User: The target is a GIY-YIG catalytic domain-containing protein from Paenibacillus: MNKKEQRKQLVQSYQEKERRMGVFSITNKANGRRLIGASANLDGAWNRELFGLETGLHANKLLQADWNEYGPEAFEFEVLERIETKDKLMFDYKDVFQAESSDQATRTIREYRKEAAKREKIWIEKMNSYIPEGYNER
The starting design is a 65-residue minibinder: SQKAKRAEQKKILKAIWPYMTEEEKELVAEVQAAGPSDQVIDEFFEFLMLRVADEYARRKALGLQ
Where does it sit?

Model: Its third helix lies along a target surface that mixes aromatic residues (Phe51, Phe91, Tyr93) with arginines (Arg48, Arg110, Arg113), and reaches the target's Glu54. Helix 1 meets target Phe51 and Leu57, while helix 2 meets target Arg7 and Phe97. Every structure and binding verdict here is computed, not measured.

User: With the start as the incumbent, the best design so far, is D54S+Y56F likely to harm binding?

Model: No, it is likely neutral, and the incumbent stays. On helix 3, Phe56 still rests against target Phe51, Glu54 and Thr55, but lacks the tyrosine's hydrogen bond to Glu54, which suggests the hydroxyl is dispensable. Binder Ser54, like the aspartate, only grazes target Asn47.

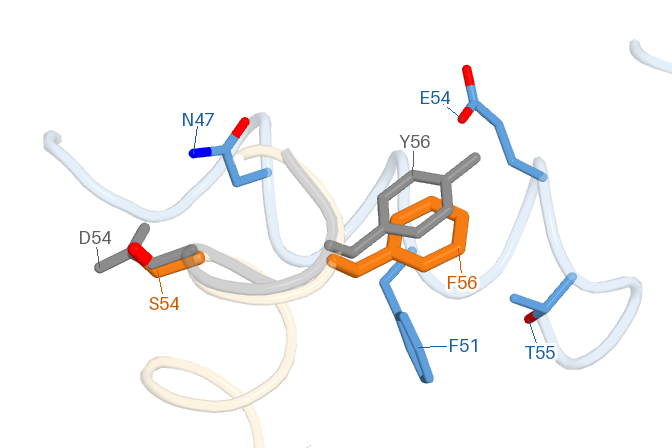
D54S+Y56F, with old side chains in gray, new ones in orange, and target Asn47, Phe51, Glu54 and Thr55 in blue. Throughout, dashed lines are the polar contacts of just the one model drawn; the discussion ignores those that don't recur across predictions.

User: Tighter or looser binding after K11A+E43Q?

Model: Looser, by prediction. Ala11 removes a helix 1 positive charge from beside target Lys61. On helix 3, Gln43 keeps contact with target Phe91 but gives up the salt bridges to Arg110 and Arg113. That loss is the plausible cost, though this trial cannot separate the changes.

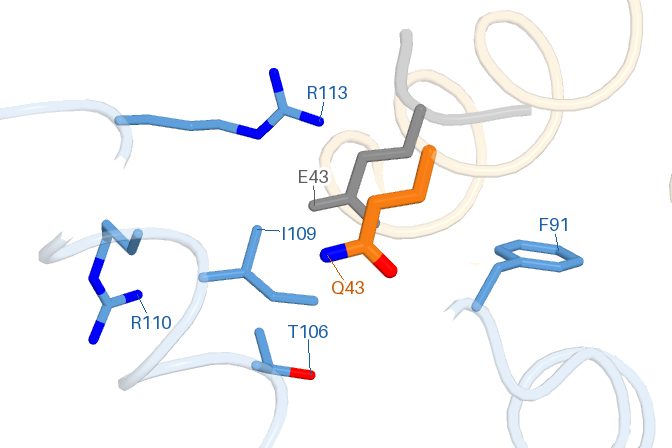
E43Q beside target Phe91, Arg110 and Arg113.

User: Predict the direction in which K60E shifts affinity.

Model: Downward; affinity likely drops sharply. Lys60, late in helix 3, forms a salt bridge with target Glu54. The variant has no reliable bound model, so repulsion between the acids is only an inference.

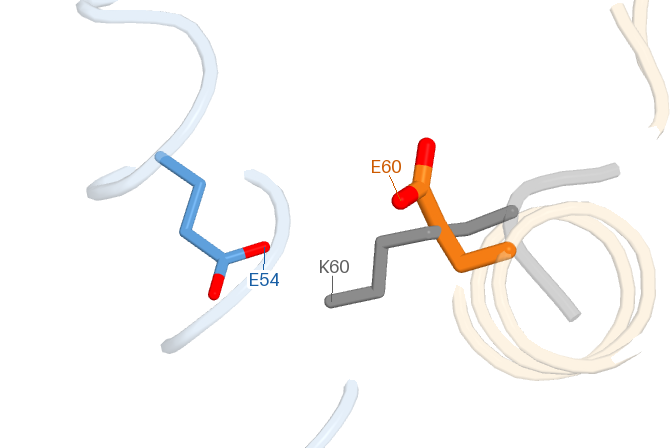
K60E with target Glu54.

User: Is Y19L+K60A likely to be harmful?

Model: Yes, likely very harmful. It removes the helix 1 ring that leans on target Phe51, along with the lysine that pairs with target Glu54. The variant cannot be placed with confidence, and either loss could be responsible.

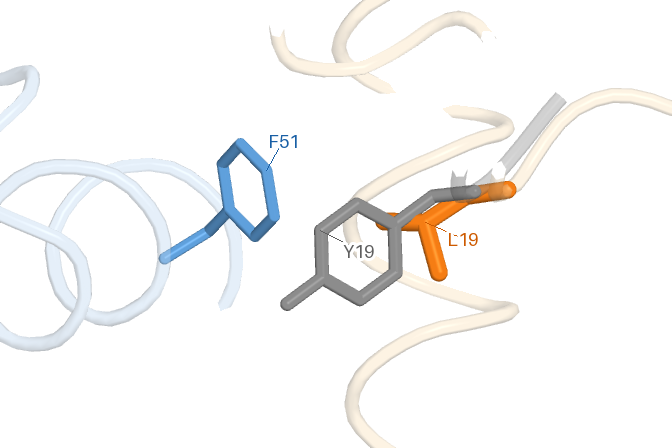
Y19L with target Phe51.

User: Does E23D make binding tighter or looser?

Model: Neither, really, in the prediction, so it is not kept. Glu23 on helix 2 just brushes target Gln6 and Arg7, and the shorter aspartate brushes only Gln6. There seems to be little at stake on this edge.

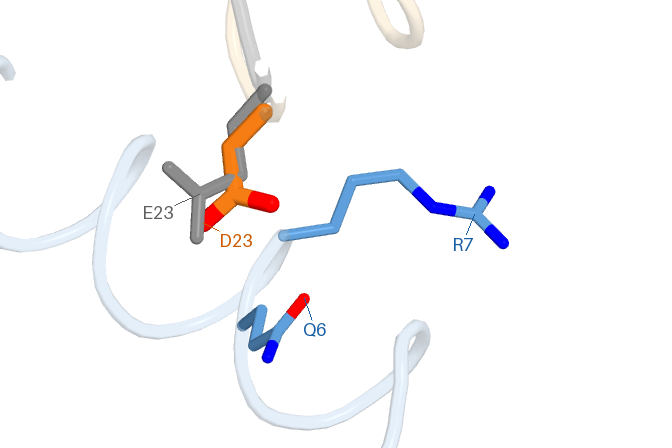
E23D near target Gln6 and Arg7.

User: Which way does Y56I shift affinity?

Model: Downward; a large drop is expected. Binder Tyr56 lies against target Phe51, Glu54 and Thr55, and no trustworthy pose emerges with isoleucine. Since phenylalanine is tolerated, the position seems to need a broad, flat ring, which a branched hydrophobic side chain cannot imitate.

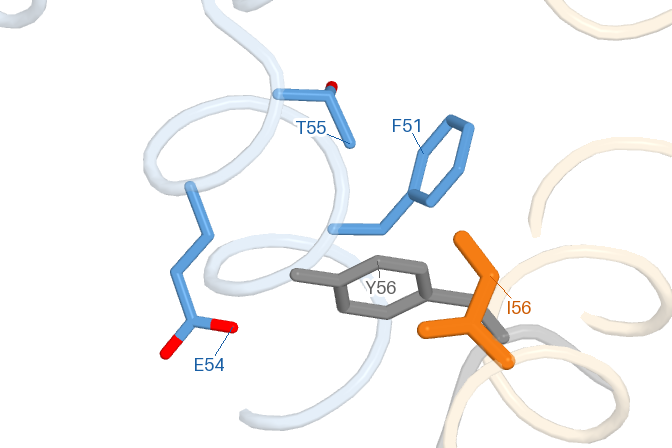
Y56I laid onto the earlier design's pose, with target Phe51, Glu54 and Thr55.

User: Is A57L likely to hurt binding?

Model: No, it is likely neutral, and the start remains the incumbent. Ala57 on helix 3 hardly reaches target Asn47, whereas leucine fits against the target's Asn47 and Leu50. Other contacts come and go, including the loss of binder Leu50's contact with target Arg48, which may offset the added packing.

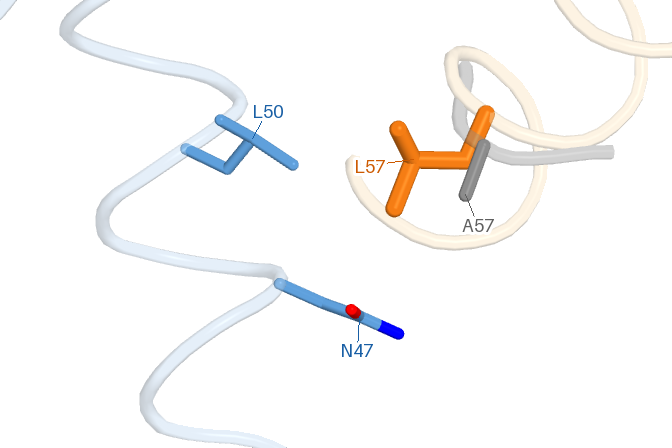
A57L beside target Asn47 and Leu50.

User: Tighter or looser after Y56R?

Model: Much looser, the predictions say. The binder loses its ring against target Phe51 and Thr55, and its placement becomes uncertain. Arginine could in principle pair with target Glu54, but charge apparently cannot replace aromatic packing here.

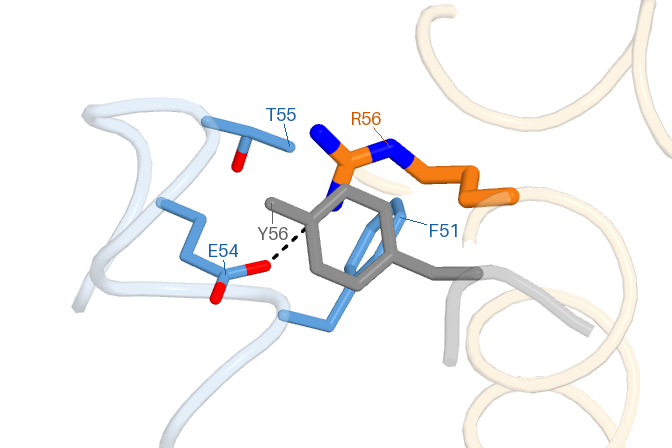
Y56R with target Phe51, Glu54 and Thr55.

User: Predict how E30W+E43K moves affinity.

Model: Downward; it likely falls steeply. On helix 2, Trp30 touches target Arg7 without the glutamate's salt bridge. Binder Lys43 finds no stable partner where glutamate pairs with target Arg110 and Arg113, plausibly because they repel it. The binder also shifts, breaking the bridge from its Glu46 to target Arg48. Either change may contribute.

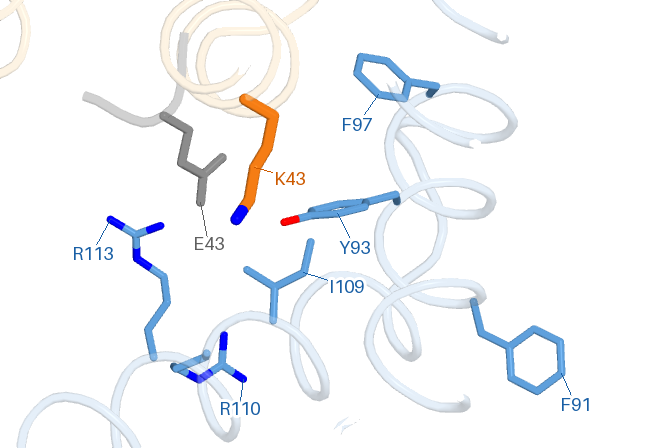
E43K with target Phe91, Arg110 and Arg113.

User: Is F47E likely to be harmful to binding?

Model: No, it is likely very beneficial, and this variant becomes the incumbent. Phe47, midway along helix 3, sits against target Tyr14 and Tyr93. Glutamate packs against target Phe91 and Tyr93 and forms salt bridges with Arg19 and Arg113, although binder Glu43 gives up its own bridge to Arg113. This aromatic-looking patch is flanked by positive charge, so it probably suits a side chain with a carbon stem for packing and an acidic tip.

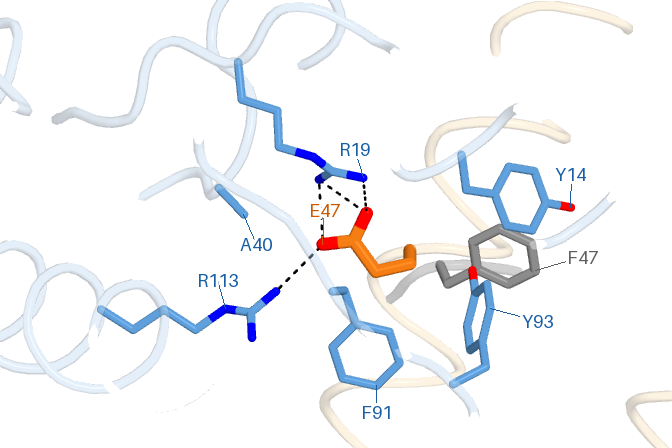
F47E among target Tyr14, Arg19, Phe91, Tyr93 and Arg113.

User: Tighter or looser with I16Y+L27Q?

Model: Looser, as modelled, so neither is kept. On helix 1, Tyr16 retains isoleucine's contact with target Phe51, reaches Leu57, and hydrogen-bonds to Thr55 and the Phe51 backbone. On helix 2, Gln27 trades a faint touch on target Arg7 for a hydrogen bond to Tyr93. These gains do not explain the result. Losses elsewhere might, including binder Glu30's bridge to target Arg7 and binder Met49's contact with target Phe51.

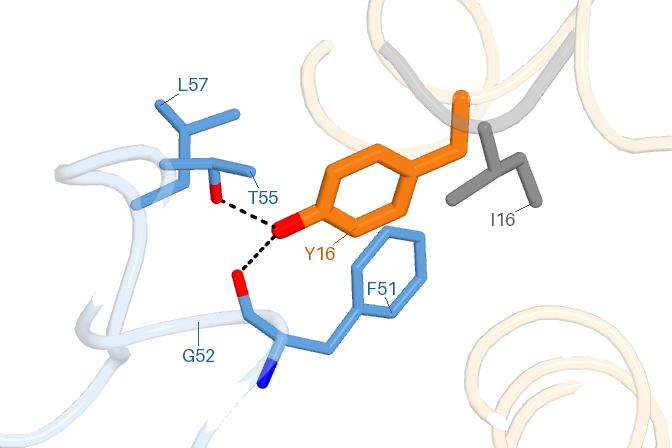
I16Y beside target Phe51, Thr55 and Leu57.

User: In which direction does A34S+E47F take affinity?

Model: Downward, by a wide predicted margin. Restoring binder Phe47 exchanges the salt bridges to target Arg19 and Arg113 for contact with Tyr14. On helix 2, Ser34 loses alanine's contact with target Phe97. The reversal alone could account for the drop, so serine's share is unclear.

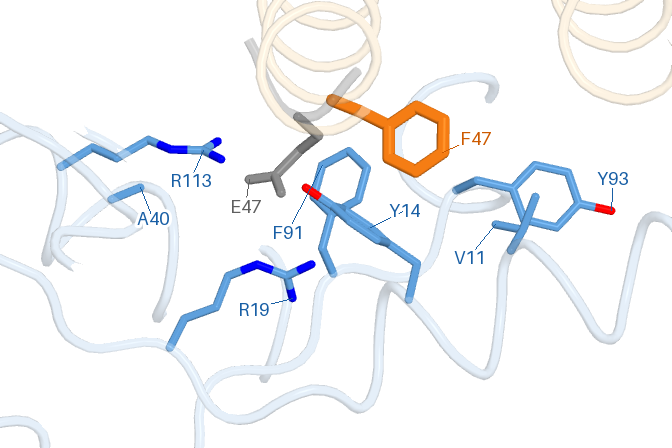
E47F among target Tyr14, Arg19, Phe91 and Arg113.

User: Is E8L+M49L likely to harm binding?

Model: No, it is likely beneficial, and both changes join F47E in the incumbent. Glu8 on helix 1 has no lasting contact in the previous incumbent, whereas leucine settles onto target Leu57 and Ala59, and binder Ile12 now meets that same Leu57. On helix 3, Leu49 keeps methionine's contacts with target Arg48 and Phe51, though binder Tyr19 and Val52 lose touch with Phe51. Covering the hydrophobic loop residues is a reasonable explanation, but neither change is tested alone.

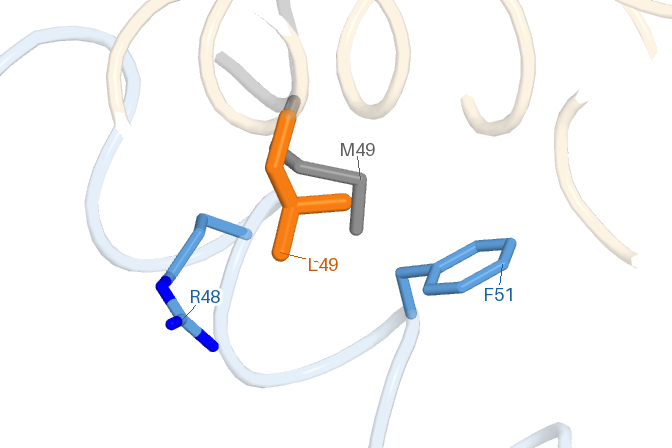
M49L beside target Arg48 and Phe51.

User: Tighter or looser after E47F by itself?

Model: Looser, by prediction, so Glu47 stays. The ring touches target Tyr14 and Phe91 but cannot pair with Arg19 or Arg113, and the Tyr93 contact goes too. The preference for glutamate thus holds in this background as well.

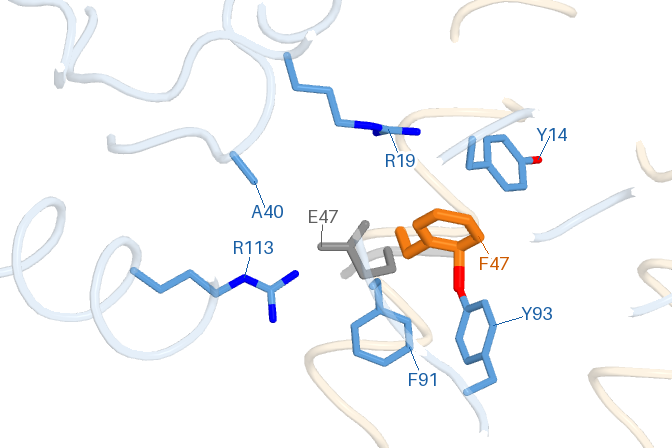
E47F with target Tyr14, Arg19, Phe91, Tyr93 and Arg113.

User: Predict the shift in affinity from S37M+A53Y.

Model: Downward; affinity likely drops a long way. Ser37, in a binder loop, skims target Ala99, while methionine holds no contact. On helix 3, Tyr53 keeps alanine's contacts with target Asn47 and Arg48 and adds Phe51, but binder Glu30 and Val40 come off target Phe97 and Val96. A bulky ring may disturb the helix's seating, though the trial does not isolate it.

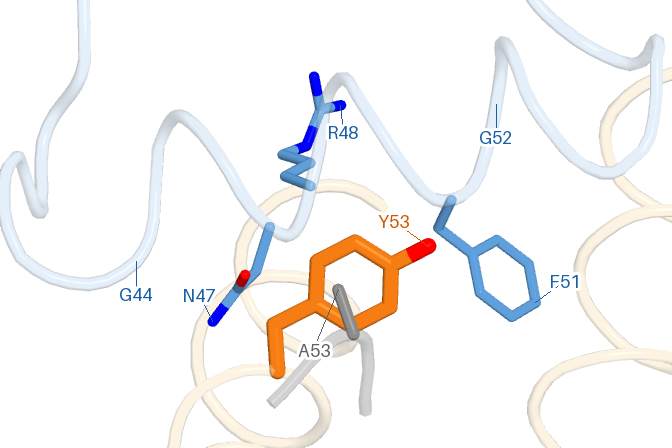
A53Y beside target Asn47, Arg48 and Phe51.

User: Is I12Y likely to be harmful?

Model: No, likely neutral, and the incumbent stands. Ile12 on helix 1 touches target Leu57. Tyrosine adds target Phe51 and Gly52 and a hydrogen bond to the Leu57 backbone, but binder Val40 and Phe44 leave target Val96, perhaps cancelling the gain.

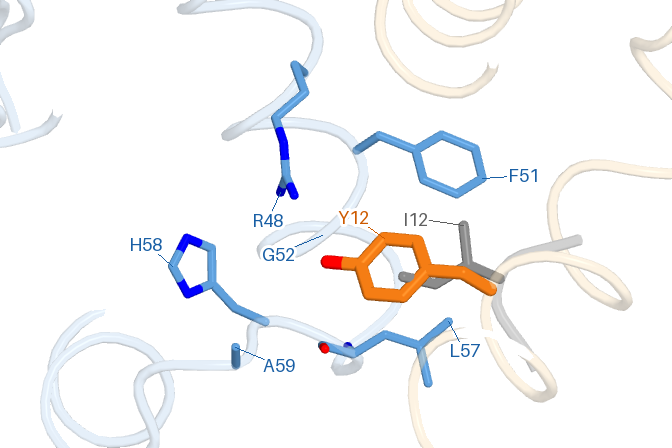
I12Y near target Phe51, Gly52 and Leu57.

User: Does D54S tighten or loosen binding?

Model: Neither, really, as computed, and it is not kept. In the incumbent, Asp54 hydrogen-bonds to target Asn47, which serine scarcely reaches. That bond appears to add little.

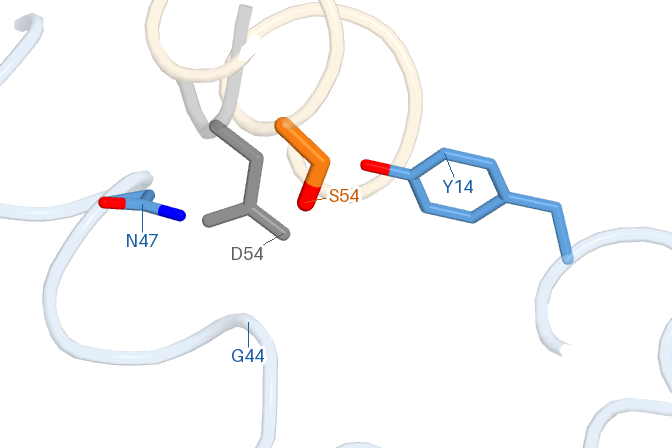
D54S with target Tyr14, Gly44 and Asn47.

User: Which way does E47M+L49R move affinity?

Model: Downward; a large fall is predicted. Binder Met47 lies against target Tyr14, Phe91 and Tyr93 without the bridges to Arg19 and Arg113. Binder Arg49 loses leucine's contact with target Phe51 and brings a positive charge close to target Arg48. Both changes plausibly worsen the charge match.

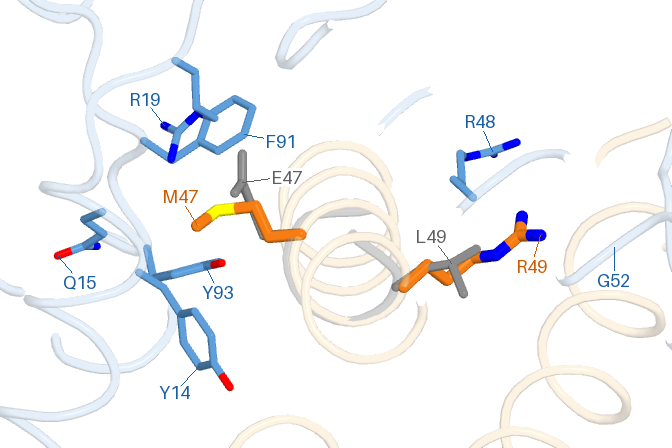
E47M+L49R, with the old binder laid onto the new pose, near target Arg19, Arg48, Phe91 and Tyr93.

User: Which design comes out best overall?

Model: The one carrying E8L+F47E+M49L, which has a confidently modelled interface and is predicted to bind far better than the start: SQKAKRALQKKILKAIWPYMTEEEKELVAEVQAAGPSDQVIDEFFEELLLRVADEYARRKALGLQ

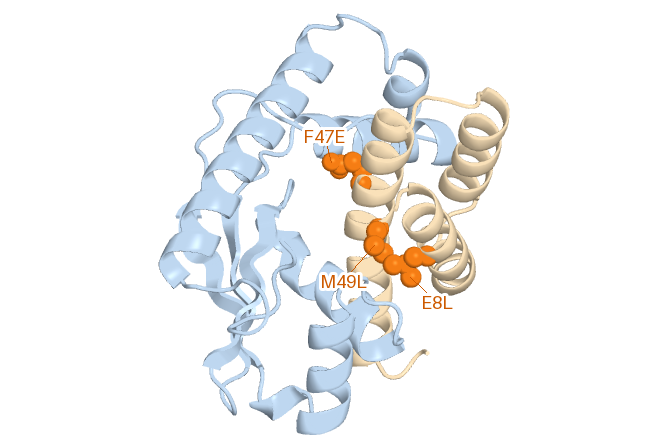
The whole final complex, with the target pale blue, the binder pale orange, and the side chains changed by E8L+F47E+M49L as orange spheres.

User: What does this target want from a binder?

Model: The predictions favor a third helix whose charges mirror the target's. The clearest case is binder Glu47, facing target Arg19 and Arg113. Beside it, binder Glu43 pairs with target Arg110 and Arg113, and binder Glu46 with target Arg48. Farther along, the preference reverses, with binder Lys60 facing target Glu54.

They also favor an aromatic ring at binder position 56, against target Phe51. On the weaker evidence of paired changes, they favor leucine at binder positions 8 and 49, covering target Leu57 and Phe51 respectively, and a small residue at binder position 53. The changes tried at binder positions 12, 23, 54 and 57 make little difference.

The predictions argue against placing like charges opposite the target's arginines or Glu54, removing the binder's acids at 43 and 47, and giving up its ring at 56. Larger side chains are no sure gain either, since their new contacts often come with losses elsewhere.